Substitutions in a minibinder against a DinB family protein

The target is a DinB family protein from Eisenbacteria bacterium.

Target sequence: MKLTGDRYEALCADLDDALRALVAPLECDPALWTRRPARRPTAWSAGGHVAHLALCLEDARAGLERALDRLRAGALPPPPRRGPLEALFVRIAVQGGRLPRGGRTSPAFEPPAQATREDVLARLAREGRRHRALGLALAPSDRDRLWAPNPFRTSWHYRLPEMVRMHAVHARHHAALVRDIAAG

Starting binder sequence: MRRIIQFLLDVIEQFMKLLFGDDDDDDDYGLYDDEEFMKLFKKRLKKERKLADIDVDEALEEFKDLVKDIDEEDEESLIDFMEDIFGDEGE

The two are predicted to dock like this:
């Protein structure tokens, strides 16, 4: 996806909106934080979904910061060429905003049992701001040169603007799951 | 949503467990590398295209419009793929 300078800020604003949608039910009802789906006692709580998102953003941000160090050192290769499957998936995520229902997460992204609500919400907000800052540290033409592996299929990759867009799609996916728990 | 996009999303969703795994599976995923998955995906798309009675010219036009503003390297690869699925050739 090719972006103008205004479009990066729009992508970051959309991520902020998606993160607000994810957390809004829990701000209205703090008891929801520990609630699980009634029919699935081993499924994540609503707070677990938020903690999962915080871990994913943190991992992606750390990967992008390492890539930025390599870019500045002249050691980051261009983004890899995509085969048609990866290219199609990236394009569809941008257009359709869909993630697979029931897709597995790796153990690295499982929500920790000990995470407090305050710490998770602070981490989530911080990592959203950090993604914005990463792009602002780059000239607009360089934002497509920064890339990191896709956290869910590491032979694939995202460029910085694509990663921000995917975070918003991912956050809305989990926001829907949180709303389902809240409803009942 | 454009008809071609909805068609692609519907078929991809059926195959997502093969790409990203399943909530209930305790084993490692990655049963298929991209090339193996692509063979199965193309075969299923060709079957579903015929069953859905999709207008080939309309689908190709929608797809070219969908990809017109992506990187030239990705665009060429995607157009070739979609012409294989929706082109004149039948198998």
């Amino acid at each position: 996806m090719k972006l103008t300078g205004d479009r990066y800020e729009a992508l970051c604003a959309d991520l902020d909106d998606a993160l607000r949608a994810l957390v809004a039910p829990l701000e209205c009802d703090p008891a929801l934080w520990t609630r699980r789906p009634a029919r699935r006692p081993t499924a994540w709580s609503a707070g677990g979904h938020v903690a999962h998102l915080a871990l994913c953003l943190e991992d992606a941000r750390a990967g992008l910061e390492r890539a930025l160090d390599r870019l500045r050192a002249g050691a980051l290769p261009p983004p890899p060429r995509r085969g048609p499957l990866e290219a199609l998936f990236v394009r569809i995520a941008v257009q359709g905003g869909r993630l697979p229902r029931g897709g597995r997460t790796s153990p690295a992204f499982e929500p920790p049992a000990q995470a407090t609500r305050e710490d998770v919400l602070a981490r989530l907000a911080r990592e959203g701001r950090r993604h914005r800052a990463l792009g602002l540290a780059l000239a607009p033409s360089d934002r497509d040169r920064l890339w990191a592996p896709n956290p869910f299929r590491t032979s694939w990759h995202y460029r910085l603007p694509e990663m921000v867009r995917m975070h918003a799609v991912h956050a809305r996916h989990h926001a829907a799951l949180v709303r389902d728990i809240a409803a009942g | 949503m454009r008809r071609i996009i909805q068609f692609l999303l519907d078929v991809i969703e059926q195959f997502m467990k093969l790409l990203f795994g399943d909530d209930d599976d305790d084993d490692d995923y990655g049963l298929y590398d991209d090339e193996e998955f692509m063979k199965l995906f193309k075969k299923r798309l060709k079957k579903e295209r015929k069953l859905a009675d999709i207008d080939v010219d309309e689908a190709l036009e929608e797809f070219k419009d969908l990809v017109k503003d992506i990187d030239e390297e990705d665009e060429e690869s995607l157009i070739d793929f979609m012409e294989d699925i929706f082109g004149d050739e039948g198998e």

All structures, gains and losses described here are computed estimates, not measurements.

The first variant, F41→E + E73→H, gives a predicted loss against the starting design. It replaces an aromatic ring in binder helix 2 with an acid and removes an acid from helix 4. Neither design can be placed reliably on the target, so contacts cannot explain the difference.

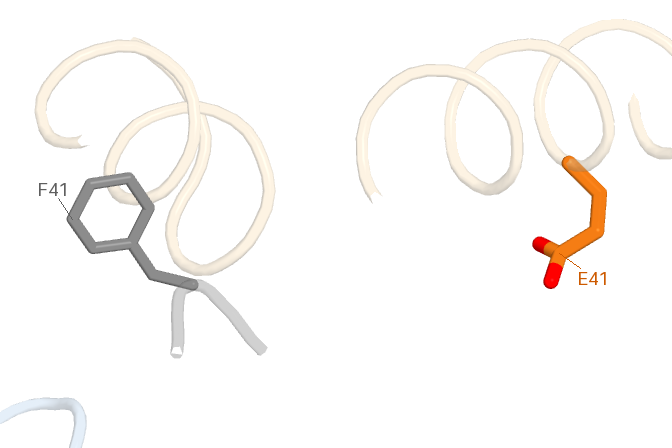
The site of F41→E, with the old side chain gray and the new one orange; target residues, blue in these close-ups, are too distant to appear here. These views use one predicted model apiece and draw its polar contacts as dashes; the discussion ignores those that don't recur across predictions.

L8→M + E13→L, also made from the starting design, is predicted to be harmful. Both substitutions lie in helix 1, where one exchanges hydrophobic side chains and the other removes a charge. The binding mode remains uncertain, and the starting design stays.

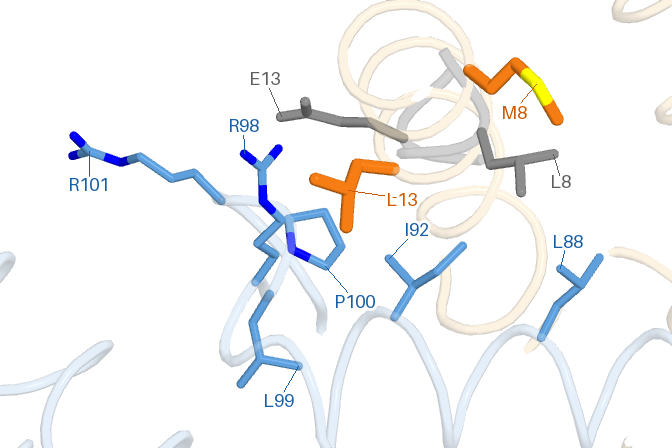
L8→M and E13→L, shown with target L88, I92 and R98 to R101.

With D34→E + S77→T, predicted binding is much stronger. The binder now takes a defined position. In helix 2, E34 lies against target L85 and W156 and hydrogen-bonds to W156, while T77 in helix 4 rests on target G83 and P84. Glutamate's longer reach and threonine's extra methyl group may each improve the fit, but neither is tested alone. This becomes the best design so far.

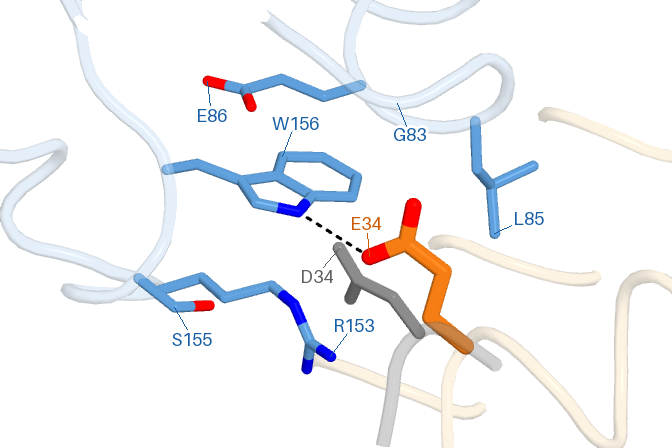
D34→E, with target residues including L85, R153 and W156.

Adding E13→D + K17→T + M38→E + R44→Y is expected to reduce affinity sharply. Beforehand, binder E13 meets target P100, K17 grazes target R101, and M38 covers target P84 and L85, while R44 has no consistent partner. The variant has no dependable placement. Shortening the two helix 1 side chains may withdraw support from the target's loop, although any of the four substitutions could contribute.

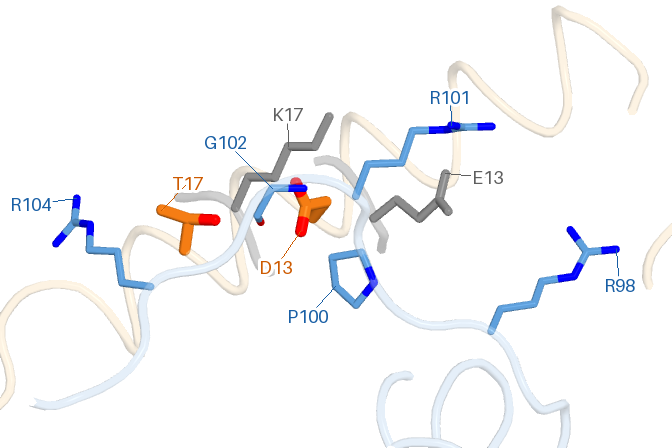
E13→D and K17→T beside target R98, P100, R101, G102 and R104.

F20→Y + E34→S brings a large predicted loss. In the best design so far, F20 in helix 1 touches target F152 and shares a backbone hydrogen bond with target R104. Tyrosine adds a polar hydroxyl to that ring, and serine is probably too short to keep E34's hydrogen bond to target W156. Both explanations are inferences, since the variant's binding mode is unresolved.

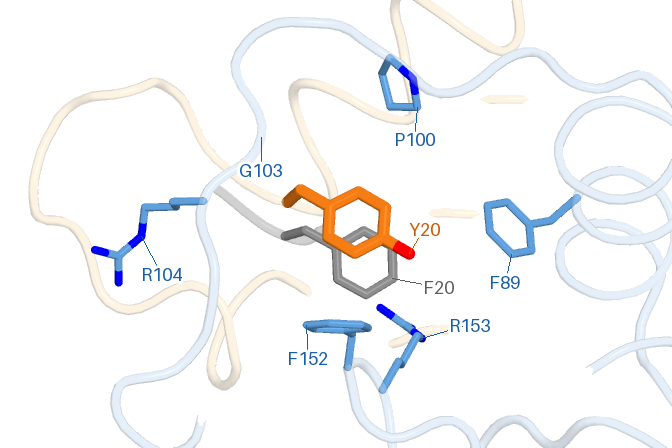
F20→Y among target residues including F89, P100, R104 and F152.

For E34→M + D74→W, predicted binding is much weaker. Binder D74, in helix 4, normally forms salt bridges with target R82 and R159 and sits against target A87. Tryptophan cannot supply that charge, and methionine is a poor replacement for E34 as a hydrogen-bond acceptor. Losing these polar interactions may be why the model no longer settles on an arrangement.

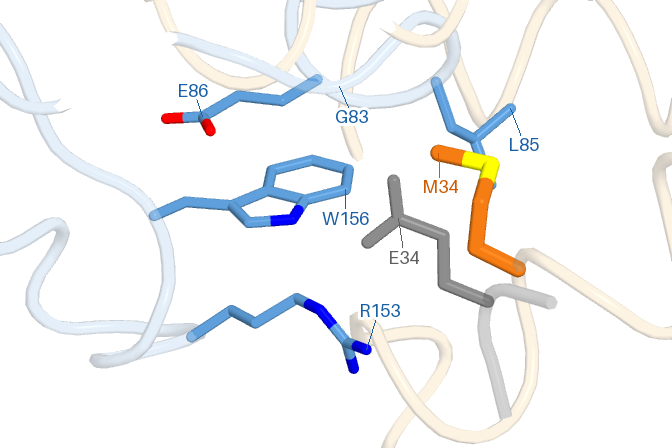
E34→M, shown with target G83, L85, E86, R153 and W156.

L8→W + E72→D is expected to enhance affinity greatly. Neither position, in helices 1 and 4 respectively, holds a consistent target contact before or after, so direct contacts do not explain the result. Elsewhere, binder F15 gains contacts with target L88, F89 and I92, while binder L9 leaves target I92 and R98, and binder I12 leaves target L88. The pair may act indirectly, reseating helix 1 on this hydrophobic surface. Both substitutions are carried forward.

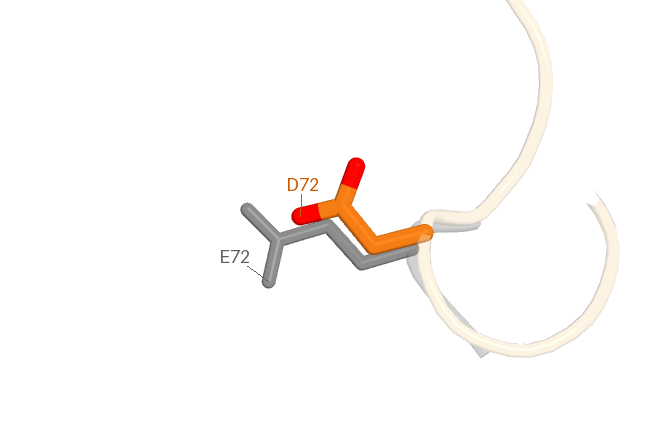
The site of E72→D, with no target residue near enough to draw.

F15→I + M16→E + F41→Y + L78→R is predicted to be very harmful. All four original side chains meet nonpolar parts of a target helix: F15 spans its L85, L88, F89 and I92, M16 touches its I92, F41 its L88, and L78 its P84, A87 and L88. The variant cannot be positioned with confidence, plausibly because it removes a ring and brings charges and a hydroxyl to a surface where burying them is costly.

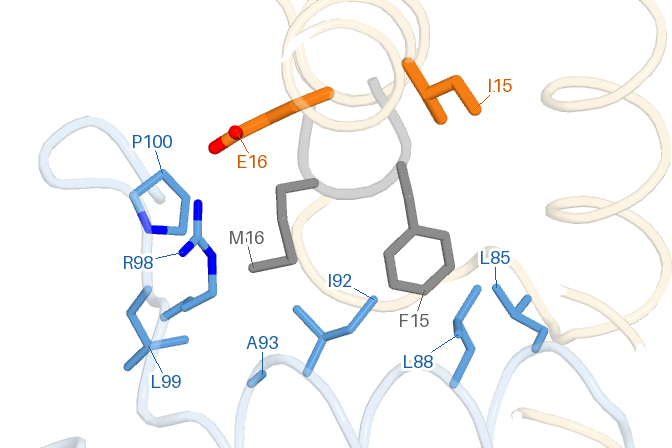
F15→I and M16→E, with target residues including L85, L88 and I92.

A large predicted loss follows Y29→F + F41→N. Y29, in a binder loop, lies along target R104 and hydrogen-bonds to its backbone, which a phenylalanine side chain cannot do. Asparagine at binder position 41 offers target L88 a small polar group in place of a ring. Either change could matter, and the new contacts are uncertain.

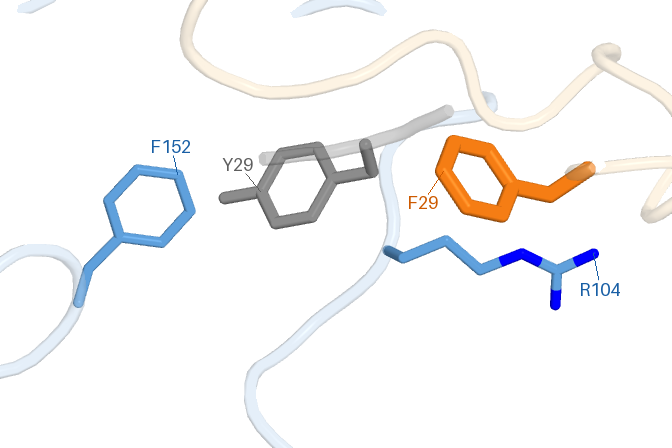
Y29→F near target R104 and F152.

L66→D + D69→T + E73→D + D74→E makes predicted binding far weaker. Before the change, the backbone of L66 in helix 3 hydrogen-bonds to target R91, D69 and E73 make only glancing contacts, and D74 pairs with target R82 while lying near the like-charged target E162. A charge at position 66 might disturb helix 3, or a longer acid at 74 might fit poorly. No reliable arrangement emerges to distinguish these possibilities.

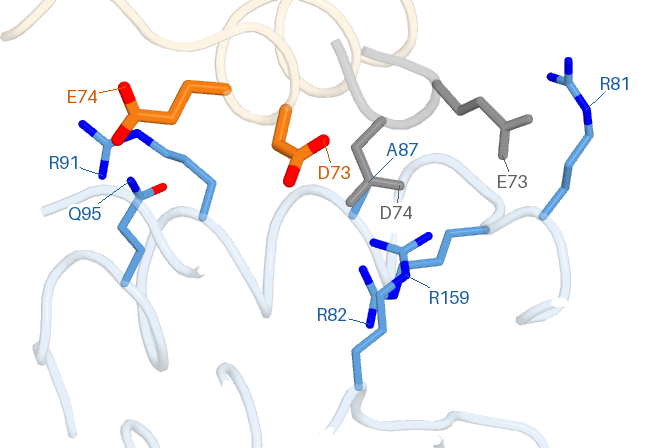
E73→D and D74→E, with target residues including R81, R82, A87 and R159.

F15→V + F81→T is expected to reduce affinity substantially. Binder F15 covers the hydrophobic patch around target L88 and F89, and F81 in helix 4 leans on target P84. The smaller, branched replacements probably cannot fill the space these rings occupy, and the variant lacks a well-defined binding mode.

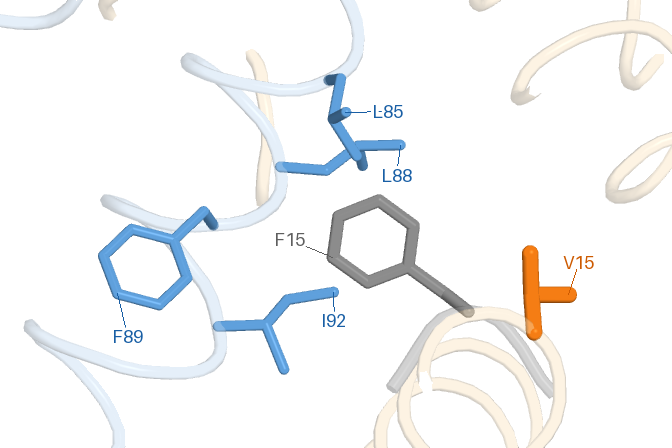
F15→V, shown with target L85, L88, F89 and I92.

L9→E + D27→R + M38→E + V56→P yields a predicted gain. Where binder L9 only brushes target R98, E9 forms a salt bridge with it. Binder E38 keeps methionine's contact with target L85 but not P84, and F15 loses target I92. Loop position 27 and helix 3 position 56 have no lasting target contact in either design. The salt bridge is a plausible contributor, though it is not isolated. E38 also appeared in an earlier losing combination, a reminder that a group's outcome does not judge each member. All four substitutions join the best design so far.

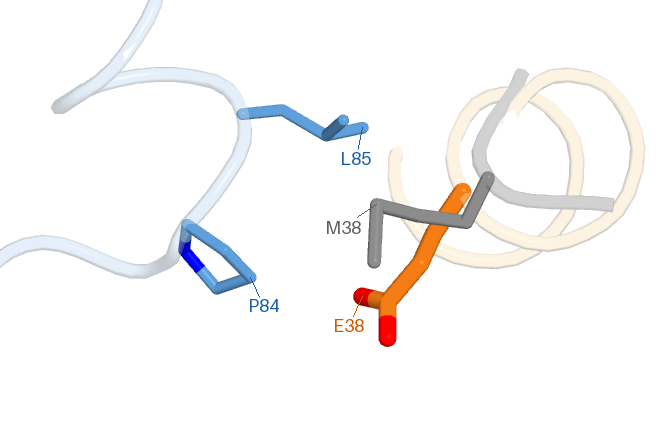
M38→E beside target P84 and L85.

With F20→Y + L31→F + Y32→F + E73→K, the predicted loss is large. Binder F20 now sits against target F89 and P100, loop residues L31 and Y32 skim target R153, and E73 lightly meets target R81 and R159. Lysine could be repelled by the latter two arginines, and tyrosine's hydroxyl may suit F20's nonpolar surroundings poorly. Both variants containing F20→Y lose a defined placement, but both carry other substitutions.

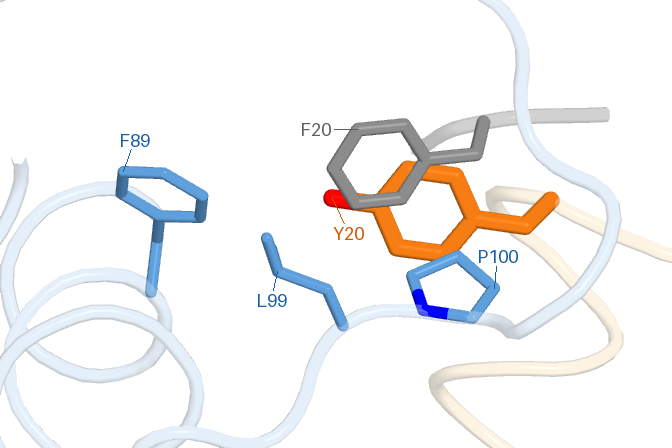
F20→Y, shown with target F89, L99 and P100.

E73→Q + T77→L is predicted to be strongly harmful. Binder T77 fits against target G83 and P84, where leucine may be too bulky, and glutamine removes a negative charge near target R81 and R159. The variant's position is too uncertain to confirm either reading.

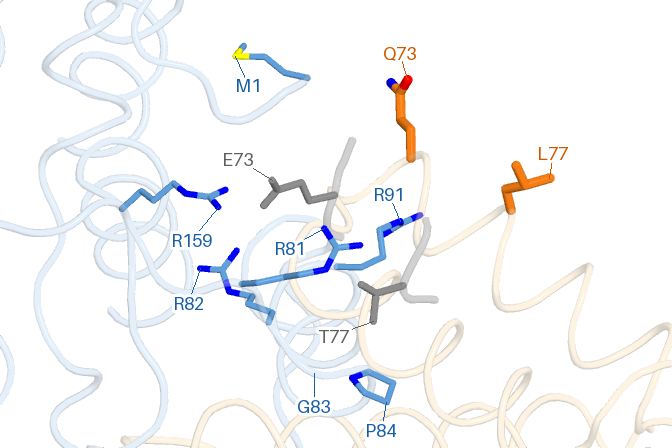
E73→Q and T77→L, with target residues including R81, G83, P84 and R159.

After F15→H + E76→Q, predicted binding is much weaker. Binder F15 contacts target L85, L88 and F89, and E76 in helix 4 forms a salt bridge with target R81. A more polar ring and a neutral amide probably weaken these interactions, and no clear binding mode remains.

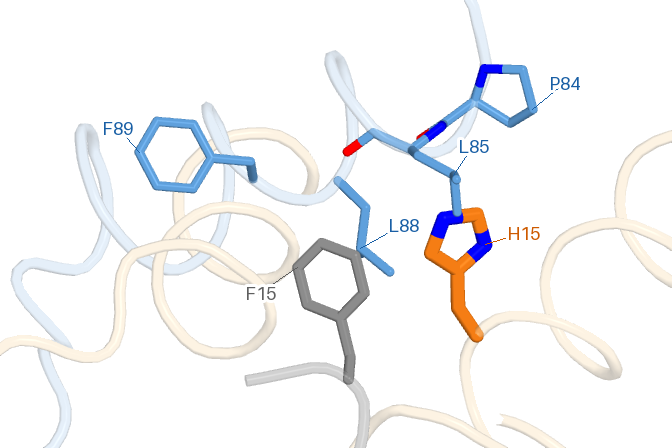
F15→H, shown with target P84, L85, L88 and F89.

The best design overall carries L8→W + E72→D and L9→E + D27→R + M38→E + V56→P on top of D34→E + S77→T. Its modelled interface is well defined, and its predicted binding is far stronger than that of the starting design.

Final binder sequence: MRRIIQFWEDVIEQFMKLLFGDDDDDRDYGLYDEEEFEKLFKKRLKKERKLADIDPDEALEEFKDLVKDIDDEDEETLIDFMEDIFGDEGE

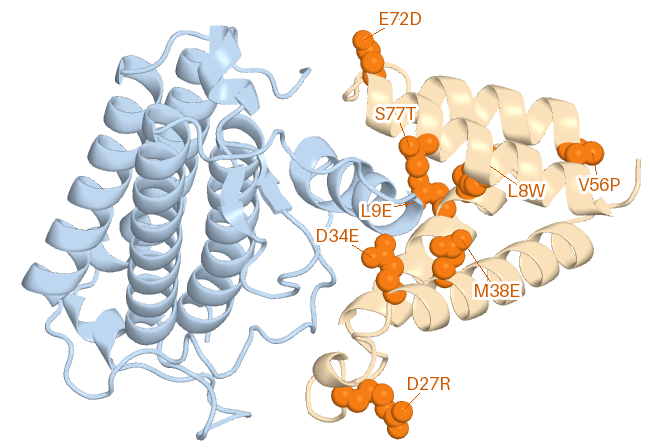
The whole final complex, with the target pale blue, the binder pale orange and side chains that differ from the start as orange spheres.

The predictions favor a binder that covers the target's hydrophobic helix, from P84 to I92, with aromatic and aliphatic side chains. Binder I12, F15, L19, F20, F37, F41, L78 and F81 do this, alongside a compact threonine at 77 and a glutamate at 34 that hydrogen-bonds to target W156. Around this core they favor acids facing basic target residues: binder E9, D71, D72, D74 and E76 pair with target R98, R159, K2, R82 and R81, respectively.

Because every variant combines substitutions, the cautions for single positions are inferences. The predictions disfavor combinations that shrink the core phenylalanines or make them polar, put a charge at binder position 16 or 78, enlarge T77, or replace the acids at 34, 74 and 76.